Client: The target is an HPF/RaiA family ribosome-associated protein from Aromatoleum sp.: MQLPLQIVFHGLDPSEAIEARIRAKVEKLETFHHGIMSCRVTVEQQRGHRNHDHRFNVRVDLHIPGHELAVNRNHDADVYVALRDAFNAAGRLLEDEVRQQRGAVKAHELPQHGRIARLDVDGGHGYIETPTGEEVYFSRENVIEPPFENIEVGAEVQFLLEPGKNTLLARRVTVGKHEFGA

The starting binder is a nanobody: QVQLQQSGGGLVQAGGSLRLSCAASGRTYDIVRTGWFRQAPGKEREFVGGILSFGGPTTYADSVRGRFTISRDDAKATVYLQMNSLKPEDTAVYYCATLRGSGSRYSASGYDIWGQGTQVTVSS

Backbone model:
């Protein structure tokens, strides 16, 4: 597991068992959803009253290209149920985002420019920052040249955006100079 | 609930620098992103830049990239806007705002808690 993960406990003591479960859930989520750039999970315990009967709240915050996603789920007695429900909801939101991106059928044919902002060598992916500050995801299979393993952070690149409304996925990534400076 | 208190600002000559601060209090762990916006007289409020609360890069509008830098101090729950090489066109009321749910990072309508605003005036 290579994505940055922050785990926050509020209203209860940190628990190694809960942290281990969270890490397993994040790892599974990342296996199916390669566009996640960072994640924060907040576990909160509150005292319920008659009009508030739940005791655990789990919040999952996700940073993906172009968007932030957030979900909450509660359970009266079992934090692991709240965890399961929150991560299932997070997975559904991510699936909806992927389907929306795949619905775009027309490619943008003009090259875009950017700079490599982050690389995850073990995960086989990275992120390009554009001049407008947008973050664009790419994977090893999207790289034309040089080989992904030879790409360095800070390198200037050209690429094509996946077609679509909010598509921030790069194709045909090529290291090459642009006429602007770093 | 989250409250934002801004500080900094004032009058500075073109080419000068200022640092703005945005201190959060309350349930600060609910904050996903802090954004800076500005509004010049007679214009729409525009995005300046933003910073994620959990391990993401900073983002900037094209008009300020390379001149402005956003940072945060987690211990103080404070986000800073360092403004260098200021131009008269940067004159505006600057606002910080927080995003606590899902949303677009660039639209003011996605941010739900706002600071009180601070005037920045850049003279020729």
């Amino acid at each position: 597991m290579q994505l940055p993960l922050q785990i926050v406990f509020h209203g209860l003591d940190p628990s190694e068992a809960i942290e281990a479960r969270i890490r397993a859930k994040v790892e599974k989520l990342e296996t199916f959803h390669h566009g996640i750039m960072s994640c924060r999970v907040t576990v909160e315990q509150q005292r319920g009253h008659r009009n508030h009967d739940h005791r655990f709240n789990v919040r999952v915050d996700l940073h993906i290209p172009g968007h932030e996603l957030a979900v909450n789920r509660n359970h009266d007695a079992d934090v692991y149920v709240a965890l399961r429900d929150a991560f299932n909801a997070a997975g559904r939101l991510l699936e909806d985002e992927v389907r929306q991106q795949r619905g775009a059928v027309k490619a943008h044919e003009l090259p875009q420019h950017g700079r490599i902002a982050r690389l995850d060598v073990d995960g086989g992916h990275g992120y390009i920052e554009t001049p407008t500050g947008e973050e664009v995801y790419f994977s090893r299979e999207n790289v034309i040249e040089p080989p992904f393993e030879n790409i360095e952070v800070g390198a200037e690149v050209q690429f094509l955006l996946e077609p679509g409304k909010n598509t921030l996925l790069a194709r045909r990534v090529t290291v090459g100079k642009h006429e602007f400076g770093a | 609930q989250v409250q934002l208190q801004q500080s900094g600002g004032g009058l500075v000559q073109a080419g000068g620098s200022l640092r703005l601060s945005c201190a959060a209090s309350g349930r600060t762990y609910d904050i996903v992103r802090t954004g800076w916006f500005r509004q010049a007289p007679g214009k729409e409020r525009e995005f300046v830049g933003g910073i994620l609360s959990f391990g993401g890069p900073t983002t900037y509008a094209d008009s300020v990239r390379g001149r402005f830098t956003i940072s945060r101090d987690d211990a103080k729950a404070t986000v800073y806007l360092q403004m260098n090489s200021l131009k008269p066109e940067d004159t505006a009321v600057y606002y910080c705002a927080t995003l606590r749910g899902s949303g677009s990072r660039y639209s003011a309508s996605g941010y739900d808690i706002w600071g009180q605003g601070t005037q920045v005036t850049v003279s020729s």

How does it sit?

Consultant: All structures and binding changes here are computed predictions, not measurements. Numbering runs sequentially along each chain, without an antibody scheme. In CDR1, Arg27 and Tyr29 meet target Glu44, while Arg33 pairs with target Glu68. In CDR2, Phe54 lies across target strand residues Ser38 to Arg40 and Asp61 to His63. CDR3 follows target Glu68 to Ala70.

Client: Binder Val32 rests on target Glu68, and Gly103 hydrogen-bonds to that glutamate's backbone. Up, down, or flat: binding after V32I and G103R?

Consultant: Predicted about flat, so the start remains the current lead. Ile32 keeps the packing, while Arg103 finds no lasting partner.

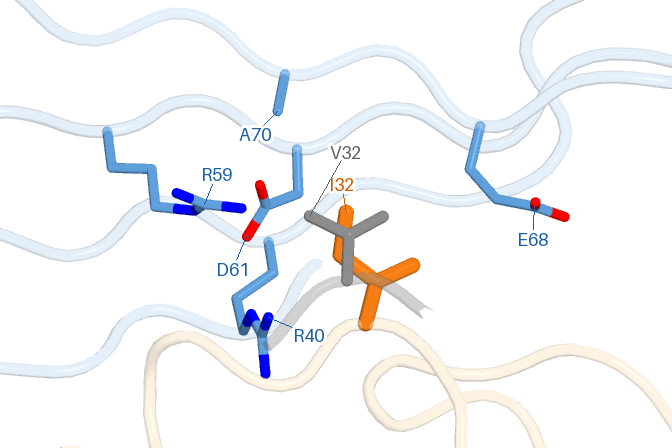
V32I near target Asp61 and Glu68, with the old side chain gray, the new one orange and target residues blue. Here and below, any dashes link polar atoms that lie close in one sampled model; a bond that most other predictions lack is treated as absent in the text.

Client: This trial pairs V32I with P57Y, whose proline touches target His63. Does that render the binder less effective?

Consultant: No, it is predicted to be more effective, and becomes the current lead. Ile32 now also reaches target Asp61, and Tyr57 keeps target His63 while hydrogen-bonding to Glu135. Since V32I appeared before without a gain, the tyrosine may be helping in this setting.

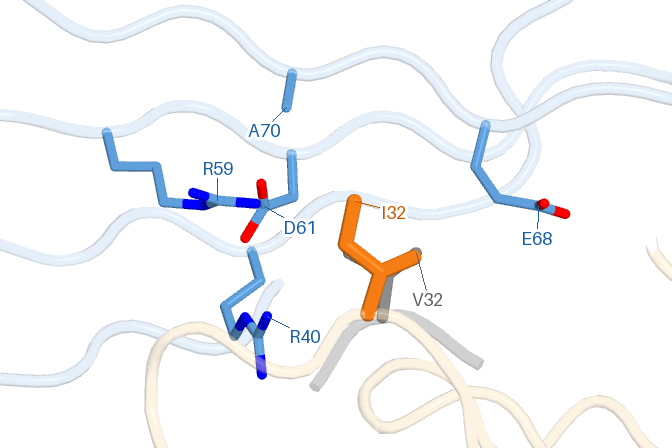
V32I beside target Arg59, Asp61 and Glu68.

Client: Phe54 covers the target's strands, Arg100 bonds through its backbone to target Arg59, and Arg105 forms salt bridges with target Glu68 and Glu135. Predict the outcome of F54R, R100P and R105P on complex formation.

Consultant: It is predicted to be strongly disfavoured, with no reliable placement of the binder. Losing the ring could matter, as could prolines constraining CDR3, but the effects cannot be separated.

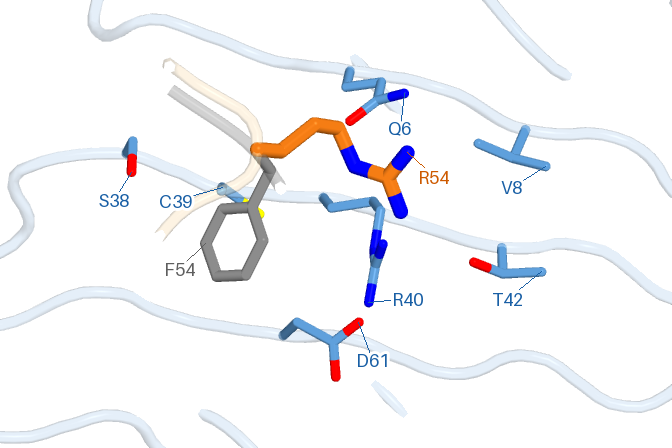
F54R overlaid on the earlier pose, near target Ser38, Arg40 and Asp61.

Client: Tyr29 hydrogen-bonds to target His10 and Glu44, and Phe54 sits against target Cys39 and its neighbours. Up, down, or flat after Y29R and F54Y?

Consultant: Far down in the prediction, and the pose is uncertain. Tyrosine adds only a hydroxyl at 54, but that could be costly in a snug site. This trial alone cannot assign blame.

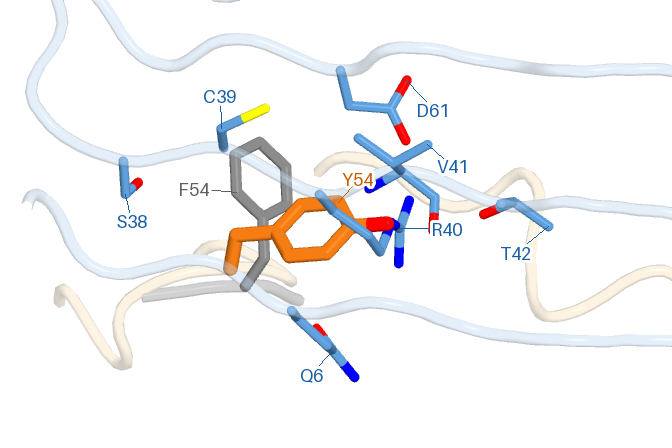
F54Y on the earlier pose, beside target Cys39, Arg40 and Asp61.

Client: Does F54Y with R105I, replacing that same ring and the arginine paired with target Glu68, make binding less effective?

Consultant: Yes, much less effective by prediction, with no dependable pose. The shared F54Y comes under suspicion, though the lost salt bridges might contribute.

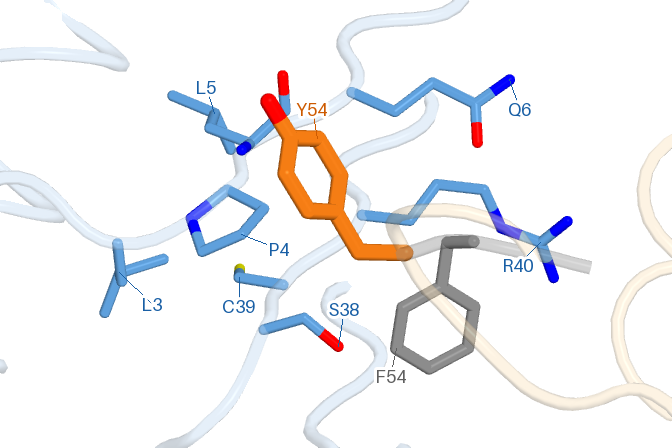
F54Y on the earlier pose, near target Gln6, Ser38 and Arg40.

Client: Ile32 touches target Asp61 and Glu68, and Phe54 also reaches that aspartate. What do I32Q and F54Q do to complex formation?

Consultant: It is predicted to be heavily disfavoured, and no clear arrangement emerges. Polar amides probably substitute poorly for hydrophobic packing at one or both sites.

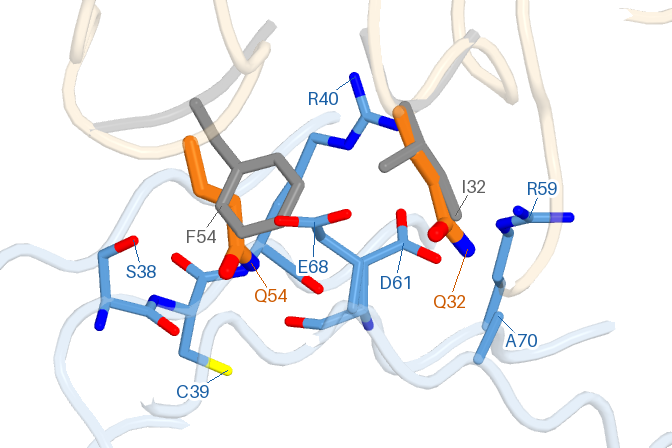
F54Q and I32Q on the earlier pose, with target Arg40, Asp61 and Glu68.

Client: Tyr29 bonds to target His10 and Glu44, while Gly55 only grazes target Ser38. Up, down, or flat with Y29R and G55F?

Consultant: Predicted up, making this the current lead. Arg29 forms a salt bridge with target Glu44, and Phe55 covers target Pro4, Leu5, Gln6 and Ser38, although Tyr57 loses its hydrogen bond. Both charge pairing and added packing plausibly help. Y29R being acceptable here also points toward F54Y in their joint loss.

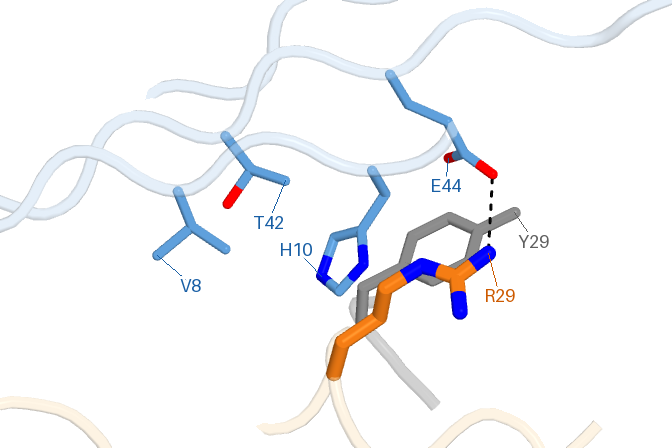
Y29R beside target His10 and Glu44.

Client: Ser104 touches target His67, and Arg105 bonds to target His63, Glu68 and the backbone between them. Do S104L and R105K leave the binder less effective?

Consultant: Yes, predicted binding falls sharply, without a trustworthy pose. Lysine keeps the charge, so charge alone does not protect this pair. Leucine may crowd the loop, but that is conjecture.

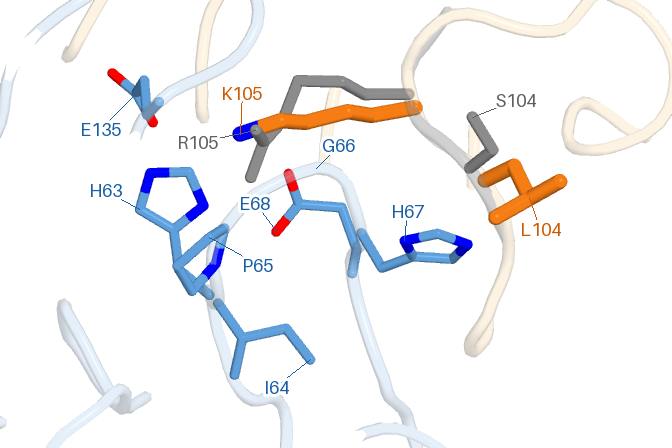
R105K and S104L on the earlier pose, near target His63, His67 and Glu68.

Client: Leu99 leans on target Glu68, Arg105 pairs with it, and Gly110 has no stable contact. Predict complex formation after L99R, R105V and G110S.

Consultant: It is predicted to be favoured, and all three enter the current lead. Arg99 now supplies a salt bridge to target Glu68, while Val105 retains the packing and backbone bond with target Gly66. Ser110 stays unengaged. Arg99 may take over the charge pairing, making arginine at 105 dispensable.

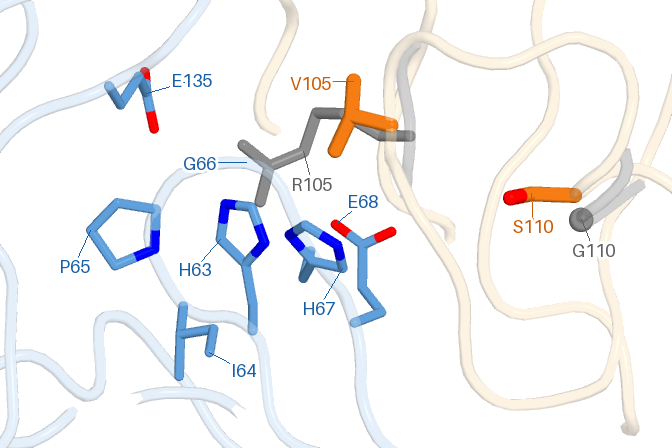
R105V and G110S, with target Gly66, His67 and Glu68.

Client: Phe55 covers target Pro4 to Gln6 and Ser38, and Ser104 meets target His67. Up, down, or flat for F55Y and S104K?

Consultant: Down, as modelled. Tyr55 bonds to the backbone of target Leu5 but loses Gln6. Lys104 still touches target His67, while binder Tyr106 leaves target Gly66. The new hydrogen bond may not repay the lost packing.

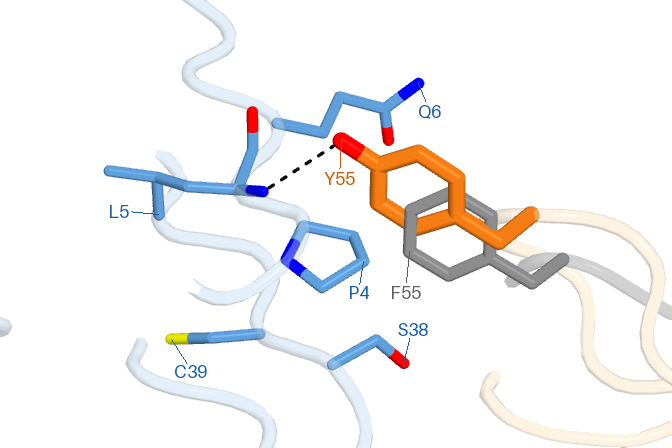
F55Y beside target Pro4, Leu5 and Gln6.

Client: Asp30 brushes target Arg40 and Arg59. Tyr106 rests on target Gly66, Gly133 and Glu134, bonding to the latter two's backbone. Do D30G and Y106L make binding less effective?

Consultant: Yes, it is expected to be far weaker. Gly30 gains a backbone bond to target Arg59, but Leu106 only skims its site, and Arg27 loses its salt bridge to target Glu44. Leucine lacks tyrosine's reach and hydroxyl, and glycine may loosen CDR1.

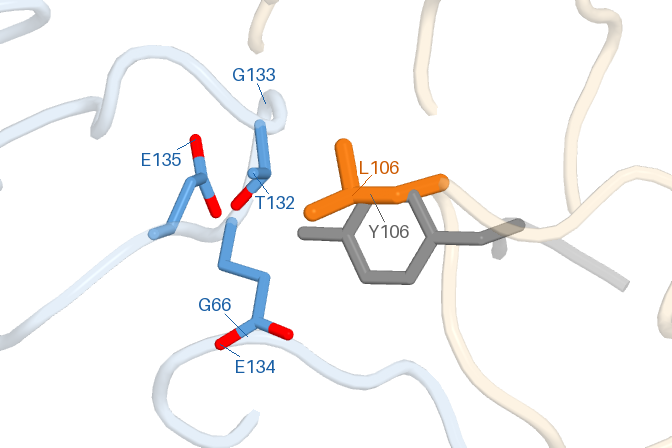
Y106L near target Gly66, Gly133 and Glu134.

Client: Besides Asp30's light contacts, Arg33 pairs with target Glu68 and Phe54 spans the strands. How does complex formation fare with D30A, R33D and F54I?

Consultant: It is predicted to be strongly disfavoured, with the placement unresolved. Asp33 could repel target Glu68, and branched isoleucine may not replace a flat ring.

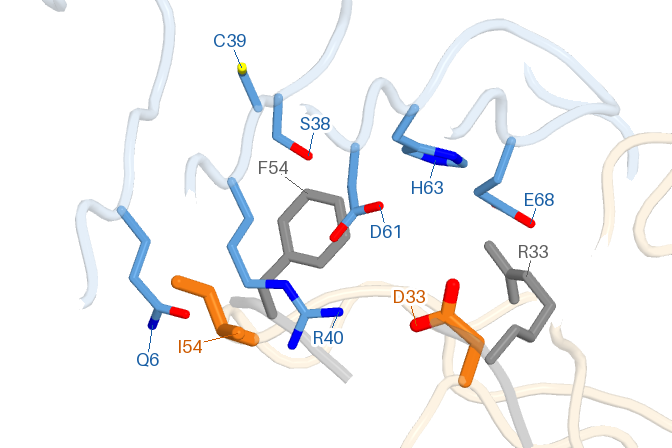
F54I and R33D on the earlier pose, with target Arg40, His63 and Glu68.

Client: Tyr57 now touches target Ser38, His63 and Arg118, and Arg100's backbone bonds to target Arg59. Up, down, or flat after Y57G and R100L?

Consultant: Predicted up, and both join the current lead. Gly57 makes no persistent contact, and Leu100 keeps the backbone bond. The contacts do not explain the gain, though removing a positive charge near target Arg59 might help.

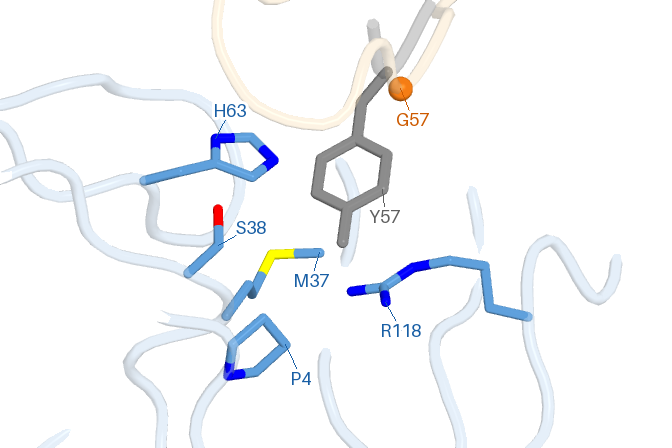
Y57G near target Ser38, His63 and Arg118.

Client: Ser53 hydrogen-bonds to target Arg40, and Phe55 covers the patch around target Leu5. Do S53D and F55E render the binder less effective?

Consultant: Yes, far less in the prediction, and it sits differently. Asp53 has no regular partner, while Glu55 pairs with target Arg73 and Arg92. Those salt bridges apparently cannot replace the original fit.

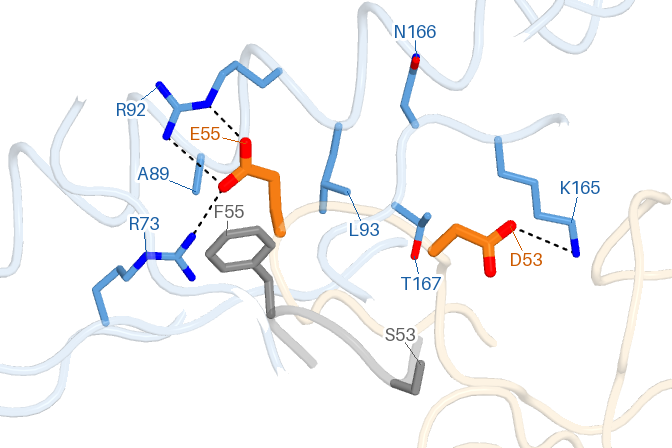
F55E and S53D, with the old binder overlaid on the new pose near target Arg73, Arg92 and Leu93.

Client: Phe54 lies on the strands, and Gly103 pairs backbones with target Glu68. Predict the effect of F54Y and G103K on complex formation.

Consultant: It is predicted to be greatly disfavoured, with no convincing pose. F54Y is again suspect, since the starting design tolerated arginine at 103, though the loop has changed since.

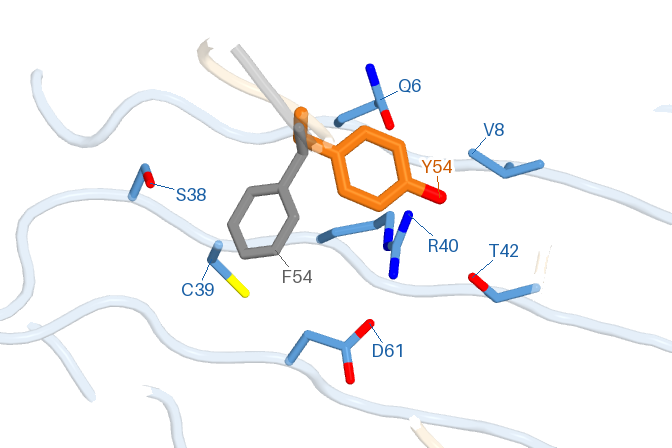
F54Y on the earlier pose, by target Ser38, Cys39 and Arg40.

Client: Leu100 and Gly103 use their backbones to bond to target Arg59 and Glu68, respectively. Up, down, or flat with L100G and G103A?

Consultant: Predicted far down, leaving no reliable contacts to interpret. Moving a glycine could alter the loop shape that presents those bonds.

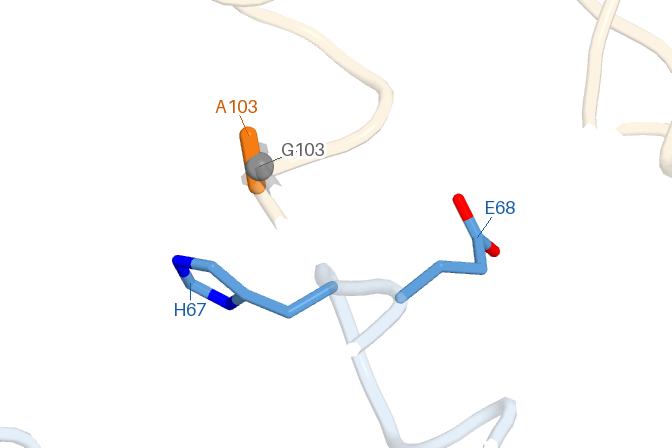
G103A on the earlier pose, beside target His67 and Glu68.

Client: Which design comes out best?

Consultant: The current lead, carrying Y29R, V32I, G55F, P57G, L99R, R100L, R105V and G110S. It has a confidently modelled interface and is predicted to bind far better than the start: QVQLQQSGGGLVQAGGSLRLSCAASGRTRDIIRTGWFRQAPGKEREFVGGILSFFGGTTYADSVRGRFTISRDDAKATVYLQMNSLKPEDTAVYYCATRLGSGSVYSASSYDIWGQGTQVTVSS

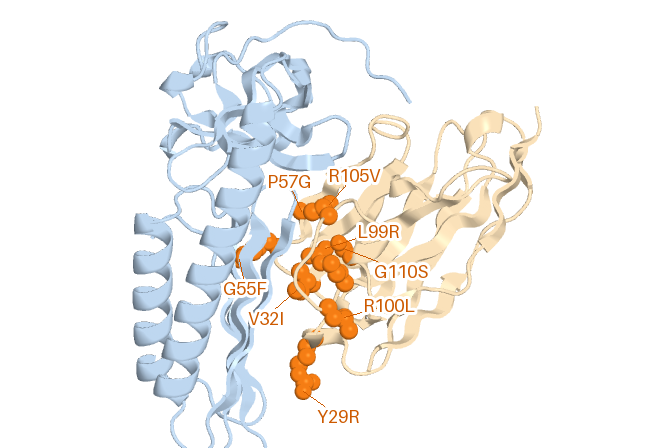
The whole final complex, with the target pale blue, the binder pale orange and changed side chains as orange spheres.

Client: What does this target want from a binder?

Consultant: The predictions favour phenylalanines at binder positions 54 and 55, covering the strands around target Ser38, and hydrophobic isoleucine at 32. They favour arginines at 27 and 29 for target Glu44, and at 33 and 99 for target Glu68. In CDR3, Leu100, Gly103 and Val105 supply backbone bonds without needing a charge, while Tyr106 reaches target Gly66 and Glu134.

The edits come in groups, so individual roles remain inferences. Still, the predictions argue most consistently against replacing Phe54, even with tyrosine. They also discourage acidic residues at 33, 53 and 55, bulky ones at 104, leucine at 106, and relocating the glycine from 103 to 100.